Redesigning a nanobody against a PD-(D/E)XK nuclease domain-containing protein

Our target is a PD-(D/E)XK nuclease domain-containing protein from Phascolarctobacterium, and the chain used here may be one domain of it: MMQTISYYDGLRESYYHGLMLGLITIFEYTHFIRSNRESGTGRYDIQLIPKNAGMPGIIIEIKAGEAKDDDGALSKLAQVAFDQIEEKKYDTELRSLGVSVIRKYGIAFANKRVELKTN
The binder is a nanobody, and the design we start from is: QVQLQESGGGLVQAGGSLRLSCAASGSIRNIYETGWYRQAPGKEREFVATIQDDGTIDYADSVKGRFTISRDNAKNTVYLQMNSLKPEDTAVYYCAVIVRRSPNGPSVDVYWGQGTQVTVSS

Backbone model:
């Protein structure tokens, strides 16, 4: 009966929207927020572009885990997300915009669990 | 969507001048900032100058006093006047815009032009 493919995408969309709302609340006065999403690939990236280039830029890549993933599997997924930031070279574009300090976060979610890898 | 077209590049002798133009079209009402950036062969792209919608202007230290950014709102065009050019100014020059997705929101898109070559000979 059920379409399982949209359930997985729906979970990622829900985590993404909650994170975006939190980021808007915290950063709206100091940063612009730019986001890219690729539906069905398990990746979502967010860039916080500081309005004052002397402030740090922030790059976040997000992946949704499965409920059955243990903490080790989720930690590996967070590392995959972090490595994707480096592979796509998002820091190069931010540096071209005048941002010299860039903080990078790979984040993996499953249910209420989160794992994080950072530079 | 914003489209950018750079123009005004070329070959010039050291000490000479060029004026670059960045013409914007499309959904231009929400442009917050227009800037010039450059990339020399084998180097990363670097900031040159920016002008914000409120008129705030900033320059890289390496171009202060030689380059002037300005805006013509009637033509939706931002200019970079480059005087006293040096061989180290040789690069592809790109314009970029930061565009708000809503008038007062924090979310933006960044659009880049295709670039125009500036070559300064000794």
């Amino acid at each position: 009966m059920m379409q399982t493919i949209s359930y997985y995408d729906g979970l990622r969309e829900s985590y993404y929207h909650g994170l975006m709302l939190g980021l808007i609340t915290i950063f709206e006065y100091t940063h612009f927020i730019r986001s890219n999403r690729e539906s069905g690939t398990g990746r979502y990236d967010i860039q916080l572009i500081p309005k004052n280039a002397g402030m740090p830029g922030i790059i976040i890549e997000i992946k949704a885990g499965e409920a059955k993933d243990d903490d080790g599997a989720l930690s590996k997924l967070a590392q995959v997300a972090f490595d994707q930031i480096e592979e796509k070279k998002y820091d190069t574009e931010l540096r071209s915009l005048g941002v010299s300090v860039i903080r990078k976060y790979g984040i993996a979610f499953a249910n209420k669990r989160v794992e994080l890898k950072t530079n | 969507q914003v489209q950018l077209q750079e123009s005004g590049g070329g070959l010039v002798q050291a000490g000479g001048s060029l004026r670059l133009s960045c013409a914007a079209s499309g959904s231009i009402r929400n442009i917050y900032e227009t800037g010039w950036y450059r990339q020399a062969p084998g180097k990363e792209r670097e900031f040159v100058a920016t002008i914000q919608d409120d008129g705030t202007i900033d320059y890289a230290d390496s171009v202060k006093g030689r380059f002037t950014i300005s805006r013509d709102n009637a033509k939706n065009t931002v200019y970079l006047q480059m005087n006293s050019l040096k061989p180290e100014d040789t690069a592809v020059y790109y314009c970029a815009v930061i565009v708000r997705r809503s008038p007062n929101g924090p979310s933006v898109d960044v659009y880049w032009g295709q670039g125009t070559q500036v070559t300064v000979s000794s």
Every structure and every outcome I describe is computed, a prediction of how the two chains meet and not a laboratory measurement. Residues are counted sequentially along each chain.

The first mutant is R100M+V108W, both in CDR3. In the starting design, binder R100 makes only slight contact with target F32. Binder V108 rests against F32 too, and its backbone hydrogen-bonds with the backbone of target I33. The mutant is a poorer predicted binder, so the starting design stands. No reliable placement comes out for either new side chain. Tryptophan is far larger than valine and may not fit here, but the pair can't tell us which replacement does the harm.

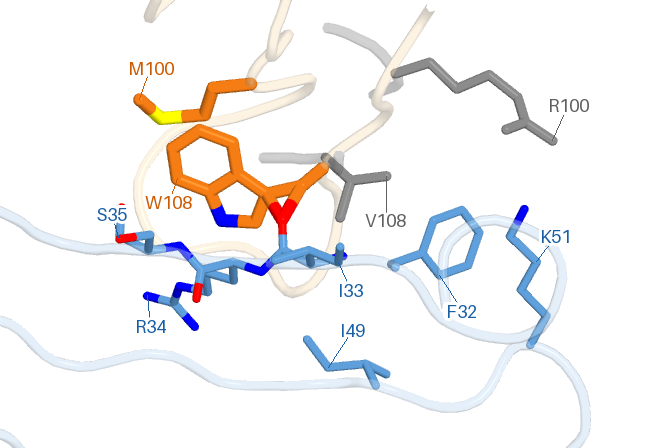
R100M+V108W, with the old side chains in gray, the new ones in orange and target residues including F32, I33 and R34 in blue. Here and below, any dashes link polar atoms that lie close in one sampled model; the description keeps to bonds found in a majority of the models.

Next comes R101K+V108G. Binder R101 uses its side chain to hydrogen-bond to the backbone of target S35, while V108 has the F32 and I33 contacts just described. Together the two replacements are predicted to be damaging, and the best design so far is unchanged. The model gives no trustworthy new contacts. Glycine has no side chain to set against F32, which probably hurts, though the lysine may contribute as well.

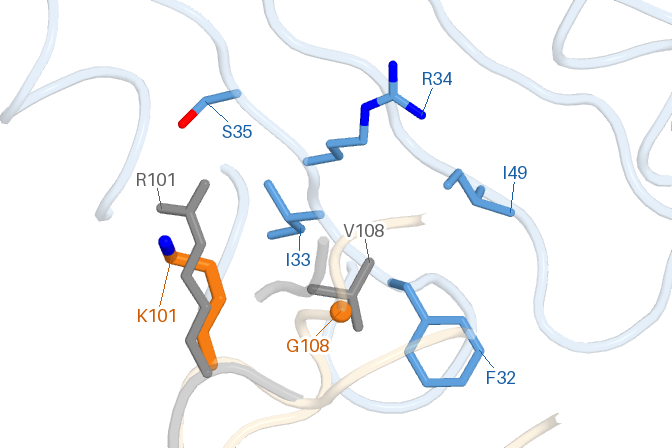
R101K+V108G, laid onto the earlier design's pose, with target F32, I33, R34, S35 and I49.

Now S107N+V110P, still in CDR3. Binder S107 just brushes target I33, and binder V110 lies against target R34. This mutant also ranks below the best design so far, which we keep. Neither new residue is placed with confidence. Proline stiffens the backbone and lacks the backbone hydrogen that other residues can offer, so it may suit this stretch badly. The asparagine could equally share the blame.

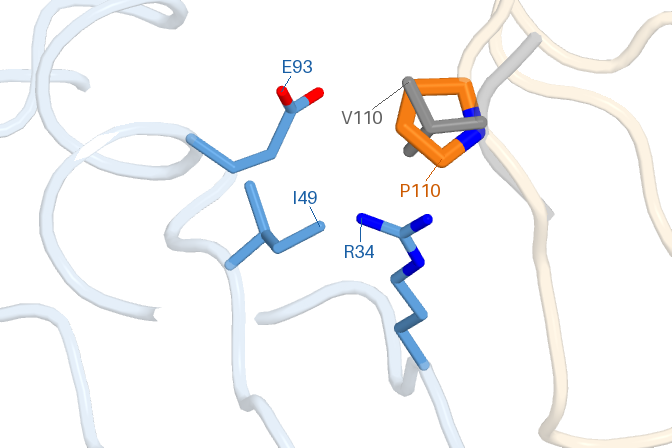
V110P, shown with target R34, I49 and E93.

The fourth mutant is P106L+V108I. Binder P106 sits against target I24, E28 and I33 and shares a backbone-to-backbone hydrogen bond with I33. V108 again covers F32 and bonds with I33 through its backbone. The prediction is a poorer binder, and nothing is carried forward. Both replacements are hydrophobic, so lost greasiness is not an obvious explanation. With no dependable pose, the contacts leave the result unexplained.

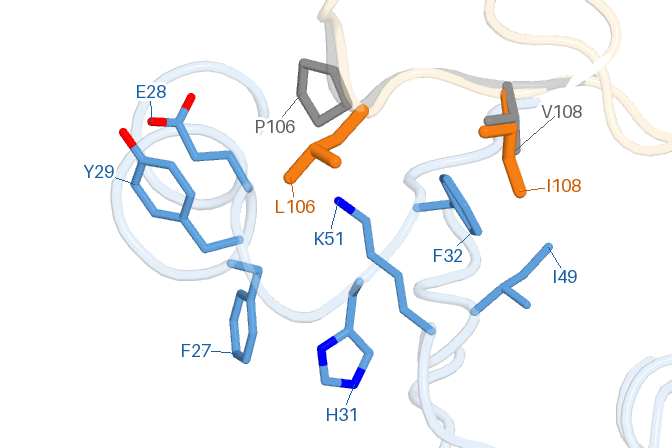
P106L+V108I, laid onto the earlier design's pose, with target residues including E28, F32 and I49.

In I98F+V108R, both old residues, I98 and V108, touch target F32, and V108 adds its backbone bond with I33. The mutant is predicted to bind less well than the best design so far, so both replacements are dropped. Again the new contacts can't be read with confidence. Arginine puts a positive charge where a small hydrophobic side chain met an aromatic ring, a likely drawback, but I98F is not tested separately.

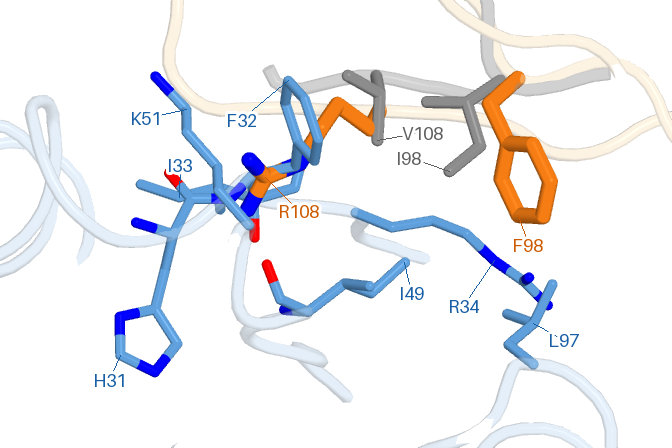
I98F+V108R, laid onto the earlier design's pose, with target residues including F32, I33, R34 and L97.

P106W is a single replacement, which makes it easier to read. The proline it removes touches target I24, E28 and I33 and has the backbone bond with I33. Tryptophan here is predicted to be damaging, and P106 stays. The new side chain has no reliable placement. Its much greater bulk is a plausible reason.

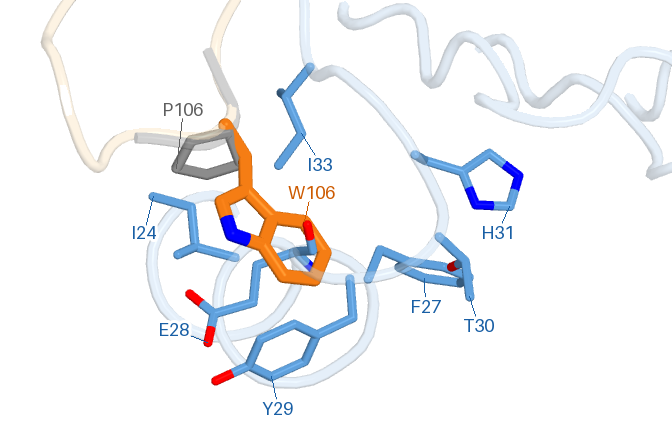
P106W, laid onto the earlier design's pose, with target residues including I24, E28 and I33.

V108I+V110I lengthens two valines slightly. Before the change, V108 covers target F32 and bonds with I33 through the backbone, and V110 leans on target R34. This mutant is a far better predicted binder, and both isoleucines are carried forward. I108 now reaches F32 and R34 and keeps the backbone bond with I33. I110 touches R34 and E93, and its backbone hydrogen-bonds to R34. Elsewhere, binder R45 gains a hydrogen bond to target S96. The slightly larger hydrophobic side chains probably cover more of the target, though the pair doesn't say which one matters more.

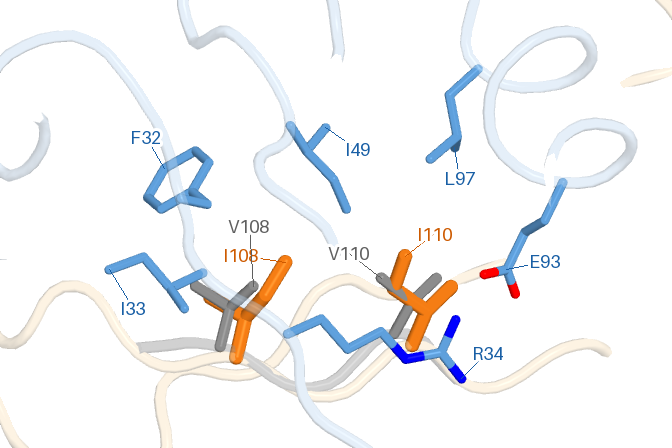
V108I+V110I, with target F32, I33, R34, I49, E93 and L97.

I110Q tests one of those positions alone. I110 is the residue touching target R34 and E93, with its backbone bonded to R34. The replacement is predicted to be heavily damaging, and I110 remains. The confident pose is lost. Glutamine is similar in length but polar, so the likely lesson is that this spot prefers a hydrophobic side chain.

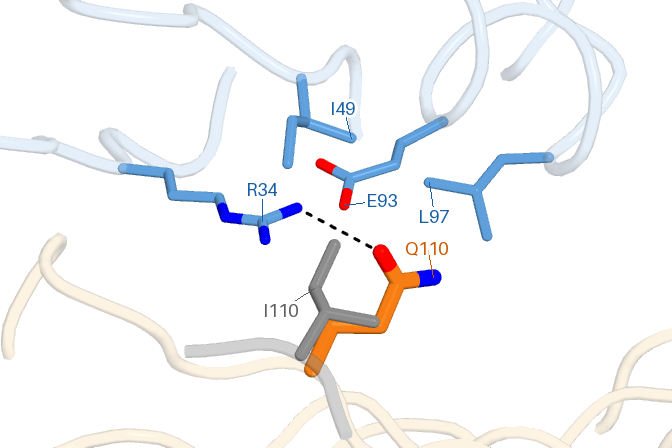
I110Q, with target R34, I49, E93 and L97.

We move to CDR1 with Y32Q+E33L. Binder Y32 rests on target F32, while binder E33 has no steady contact with the target. The mutant is a better predicted binder, and both replacements join the best design so far. Q32 still touches F32, and L33 now does too. The whole pose shifts: I98 meets F32, and the S107 side chain hydrogen-bonds to the backbone of target S35. There are costs, since Y37 leaves S96, E44 loses its salt bridge with target R95, R45 loses its hydrogen bond to S96, and R101 comes near the like-charged R34. Leucine's added hydrophobic contact with F32 likely helps, but the two replacements are not separated.

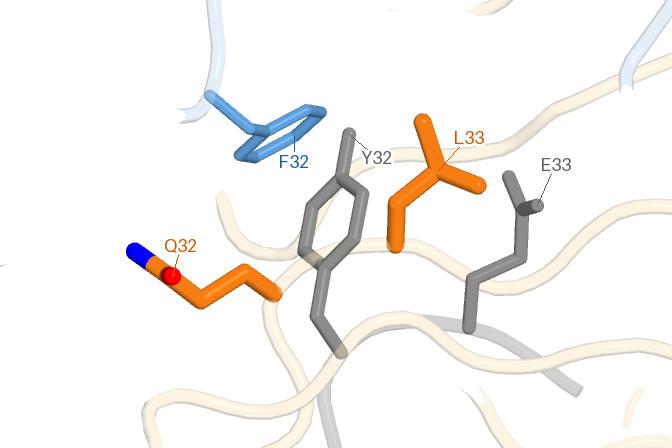
Y32Q+E33L, with target F32.

D58T is in CDR2, where D58 makes marginal contact with target N52 and A53. The mutant comes out about level with the best design so far, so the replacement is tolerated but not adopted. T58 keeps only a light touch on N52. A residue with so little contact probably has little to lose.

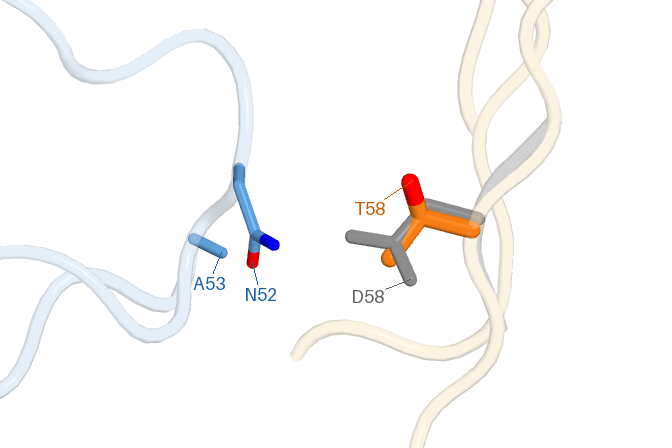
D58T, with target N52 and A53.

L33E+S107R changes two residues that both have work to do. L33 covers target F32, and the S107 side chain hydrogen-bonds to S35, including its backbone. The pair is predicted to be severely damaging, and the best design so far is kept. Neither new residue is placed reliably. Glutamate brings charge to a hydrophobic contact and arginine is much bulkier than serine, so either could be responsible.

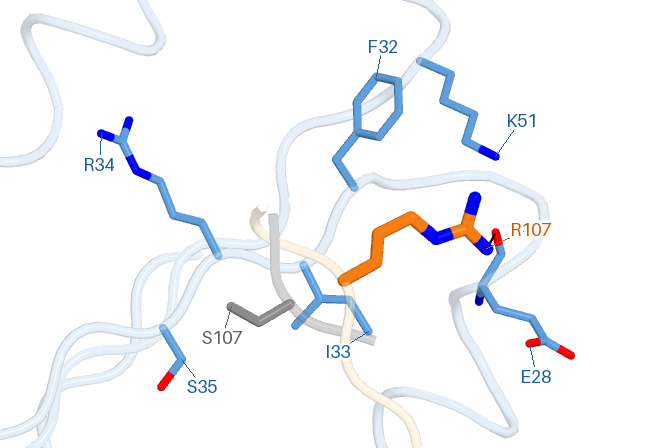
S107R, with target residues including I33, R34 and S35.

L33F swaps one hydrophobic residue for another over target F32. In the prediction it neither gains nor loses noticeably, and L33 is retained. F33 still covers F32, while R45 loses its contact with S96 and I110 its contact with L97. An aromatic side chain seems acceptable here, probably because it remains hydrophobic.

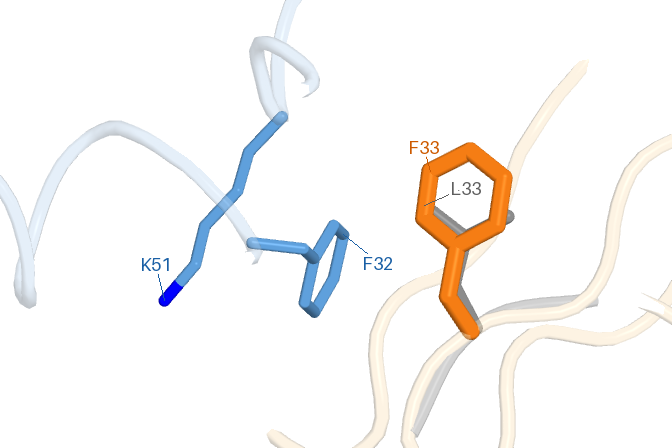
L33F, with target F32 and K51.

D58T returns, now joined to I110K. D58 grazes N52 and A53, and I110 lies against target E93 and L97. The mutant is a far poorer predicted binder, and neither replacement is kept. No confident contacts remain. Since D58T alone was tolerated, I110K is the likelier cause. Lysine could in principle pair with E93, but any such gain apparently doesn't pay for putting a charge in isoleucine's place.

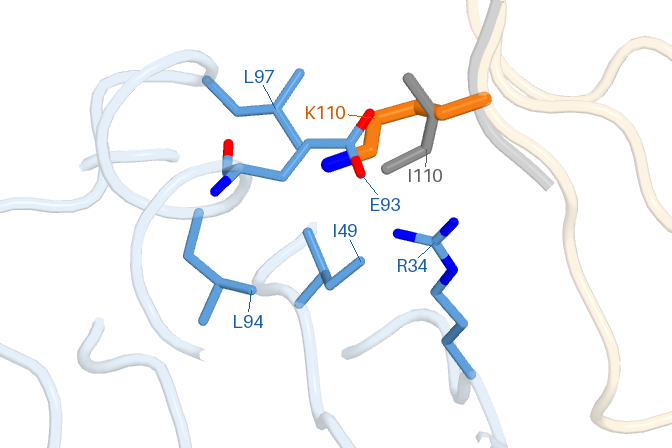
I110K, laid onto the earlier design's pose, with target residues including R34, E93 and L97.

S107G removes a side chain that hydrogen-bonds to target S35, including its backbone. It is predicted to be damaging, and the serine stays. G107 only skims target I33. I108 loses its backbone bond with I33, and I110 its contact with L97, although R101 also moves out of its uneasy closeness to R34. Glycine has no side chain to make the serine's hydrogen bond, which likely accounts for part of the loss.

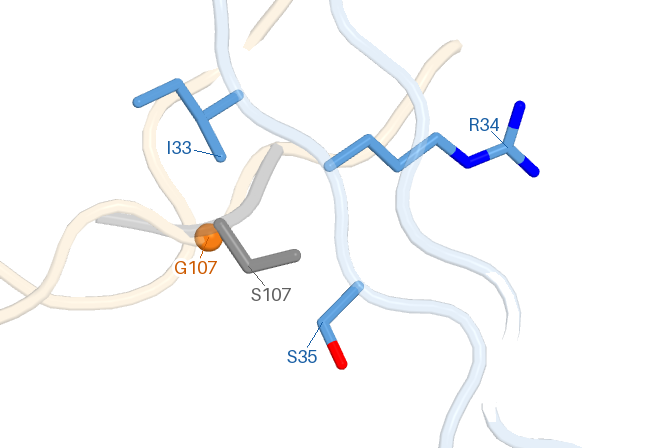
S107G, with target I33, R34 and S35.

Q32Y+I108S restores the original tyrosine in CDR1 and changes CDR3. Q32 touches target F32. I108 touches F32 and R34 and has the backbone bond with I33. The pair falls far below the best design so far and is rejected. Its contacts can't be trusted. Serine is smaller and polar, a probable weakness beside F32, but the tyrosine's share is unknown.

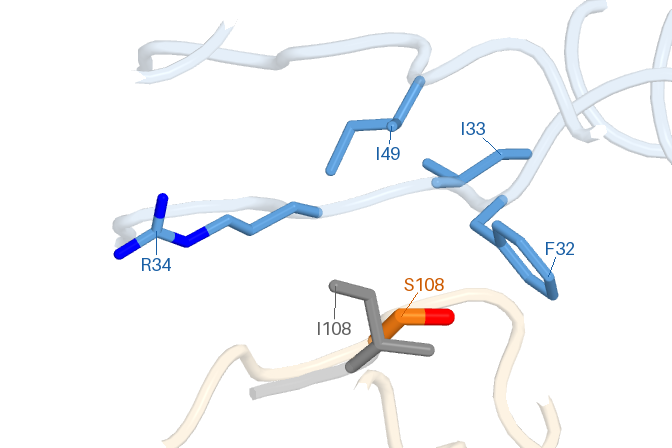
I108S, with target F32, I33, R34 and I49.

I108V puts the original valine back, this time with I110, Q32 and L33 around it. The isoleucine it replaces covers F32 and R34 and bonds with I33 through the backbone. The mutant is a better predicted binder, and V108 is carried forward. The listed contacts are the same as before, so they don't explain the gain. Valine's smaller size may simply fit better in this setting.

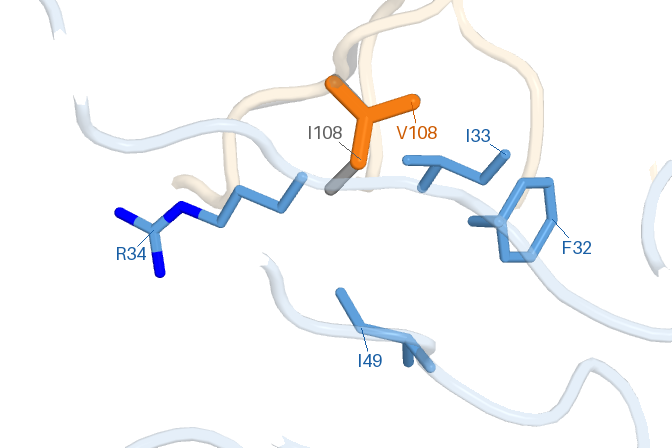
I108V, with target F32, I33, R34 and I49.

P106M+S107Y enlarges two neighbors. P106 touches target I24, and the S107 side chain hydrogen-bonds to the backbone of S35. The mutant is a poorer predicted binder, so P106 and S107 remain. M106 still meets I24, and Y107 reaches M20, I33 and S35, but the serine's hydrogen bond is no longer seen. More contact does not rescue the design, perhaps because that bond is missed.

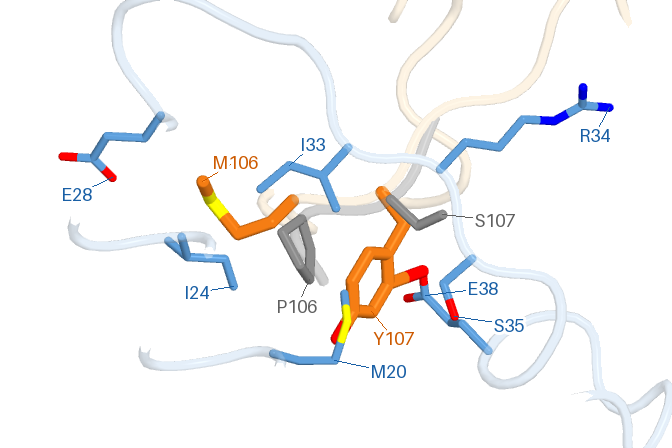
P106M+S107Y, with target residues including M20, I24, I33 and S35.

L33D tests an acid alone at the CDR1 position that covers target F32. It is predicted to be strongly damaging, and L33 stays. The confident pose disappears. A negative charge is likely a poor partner for F32, where leucine and phenylalanine both serve.

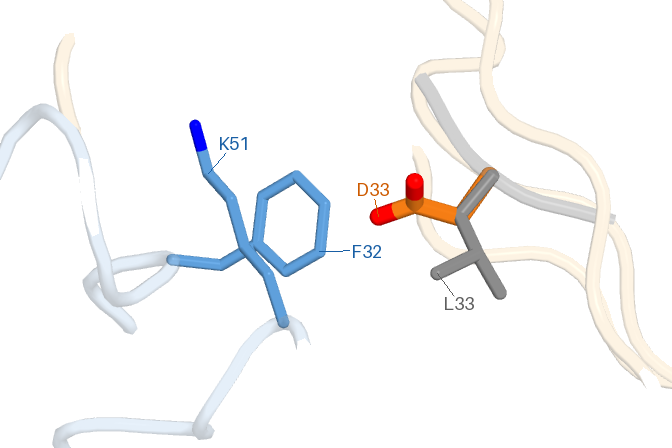
L33D, laid onto the earlier design's pose, with target F32 and K51.

That completes the series. The overall best is the I108V mutant, which differs from the start by Y32Q+E33L+V110I and is predicted to be far better, with moderate confidence in its interface: QVQLQESGGGLVQAGGSLRLSCAASGSIRNIQLTGWYRQAPGKEREFVATIQDDGTIDYADSVKGRFTISRDNAKNTVYLQMNSLKPEDTAVYYCAVIVRRSPNGPSVDIYWGQGTQVTVSS

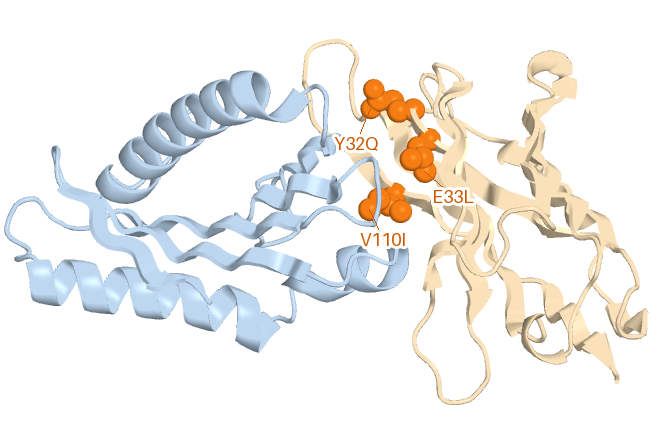
The whole final complex, with the target in pale blue, the binder in pale orange and the side chains that differ from the start as orange spheres.

So what does this target want from a binder? The predictions favor a hydrophobic CDR3 facing the target's F32 to R34 strand. Position 110 wants isoleucine, near R34, I49, E93 and L97. Glutamine fails badly there, lysine very probably does too, and proline fails alongside S107N. Position 108 wants a small, branched hydrophobic residue, with valine preferred over isoleucine in the final setting. Tryptophan, glycine, arginine and serine all lose there, though always with a partner replacement.

At position 33, choose leucine or phenylalanine to cover F32, and avoid acids. Q32 arrives together with L33, so its own value is unsettled. Keep S107 for its hydrogen bond to the S35 backbone: glycine alone is worse, and asparagine, arginine and tyrosine lose in pairs. Keep P106 near I24, since tryptophan alone is worse and leucine and methionine lose in pairs.

I98 on F32 and R101 at the S35 backbone look useful, but their replacements were only tried in pairs. The framework also contributes, with W112 hydrogen-bonding to E93 and covering S96 and L97, but it was never varied. Position 58 tolerates change. In short, the predictions favor modest hydrophobic side chains over F32 and beside L97, a small hydrogen-bonding serine at S35, and no added charge or polarity at 33 or 110.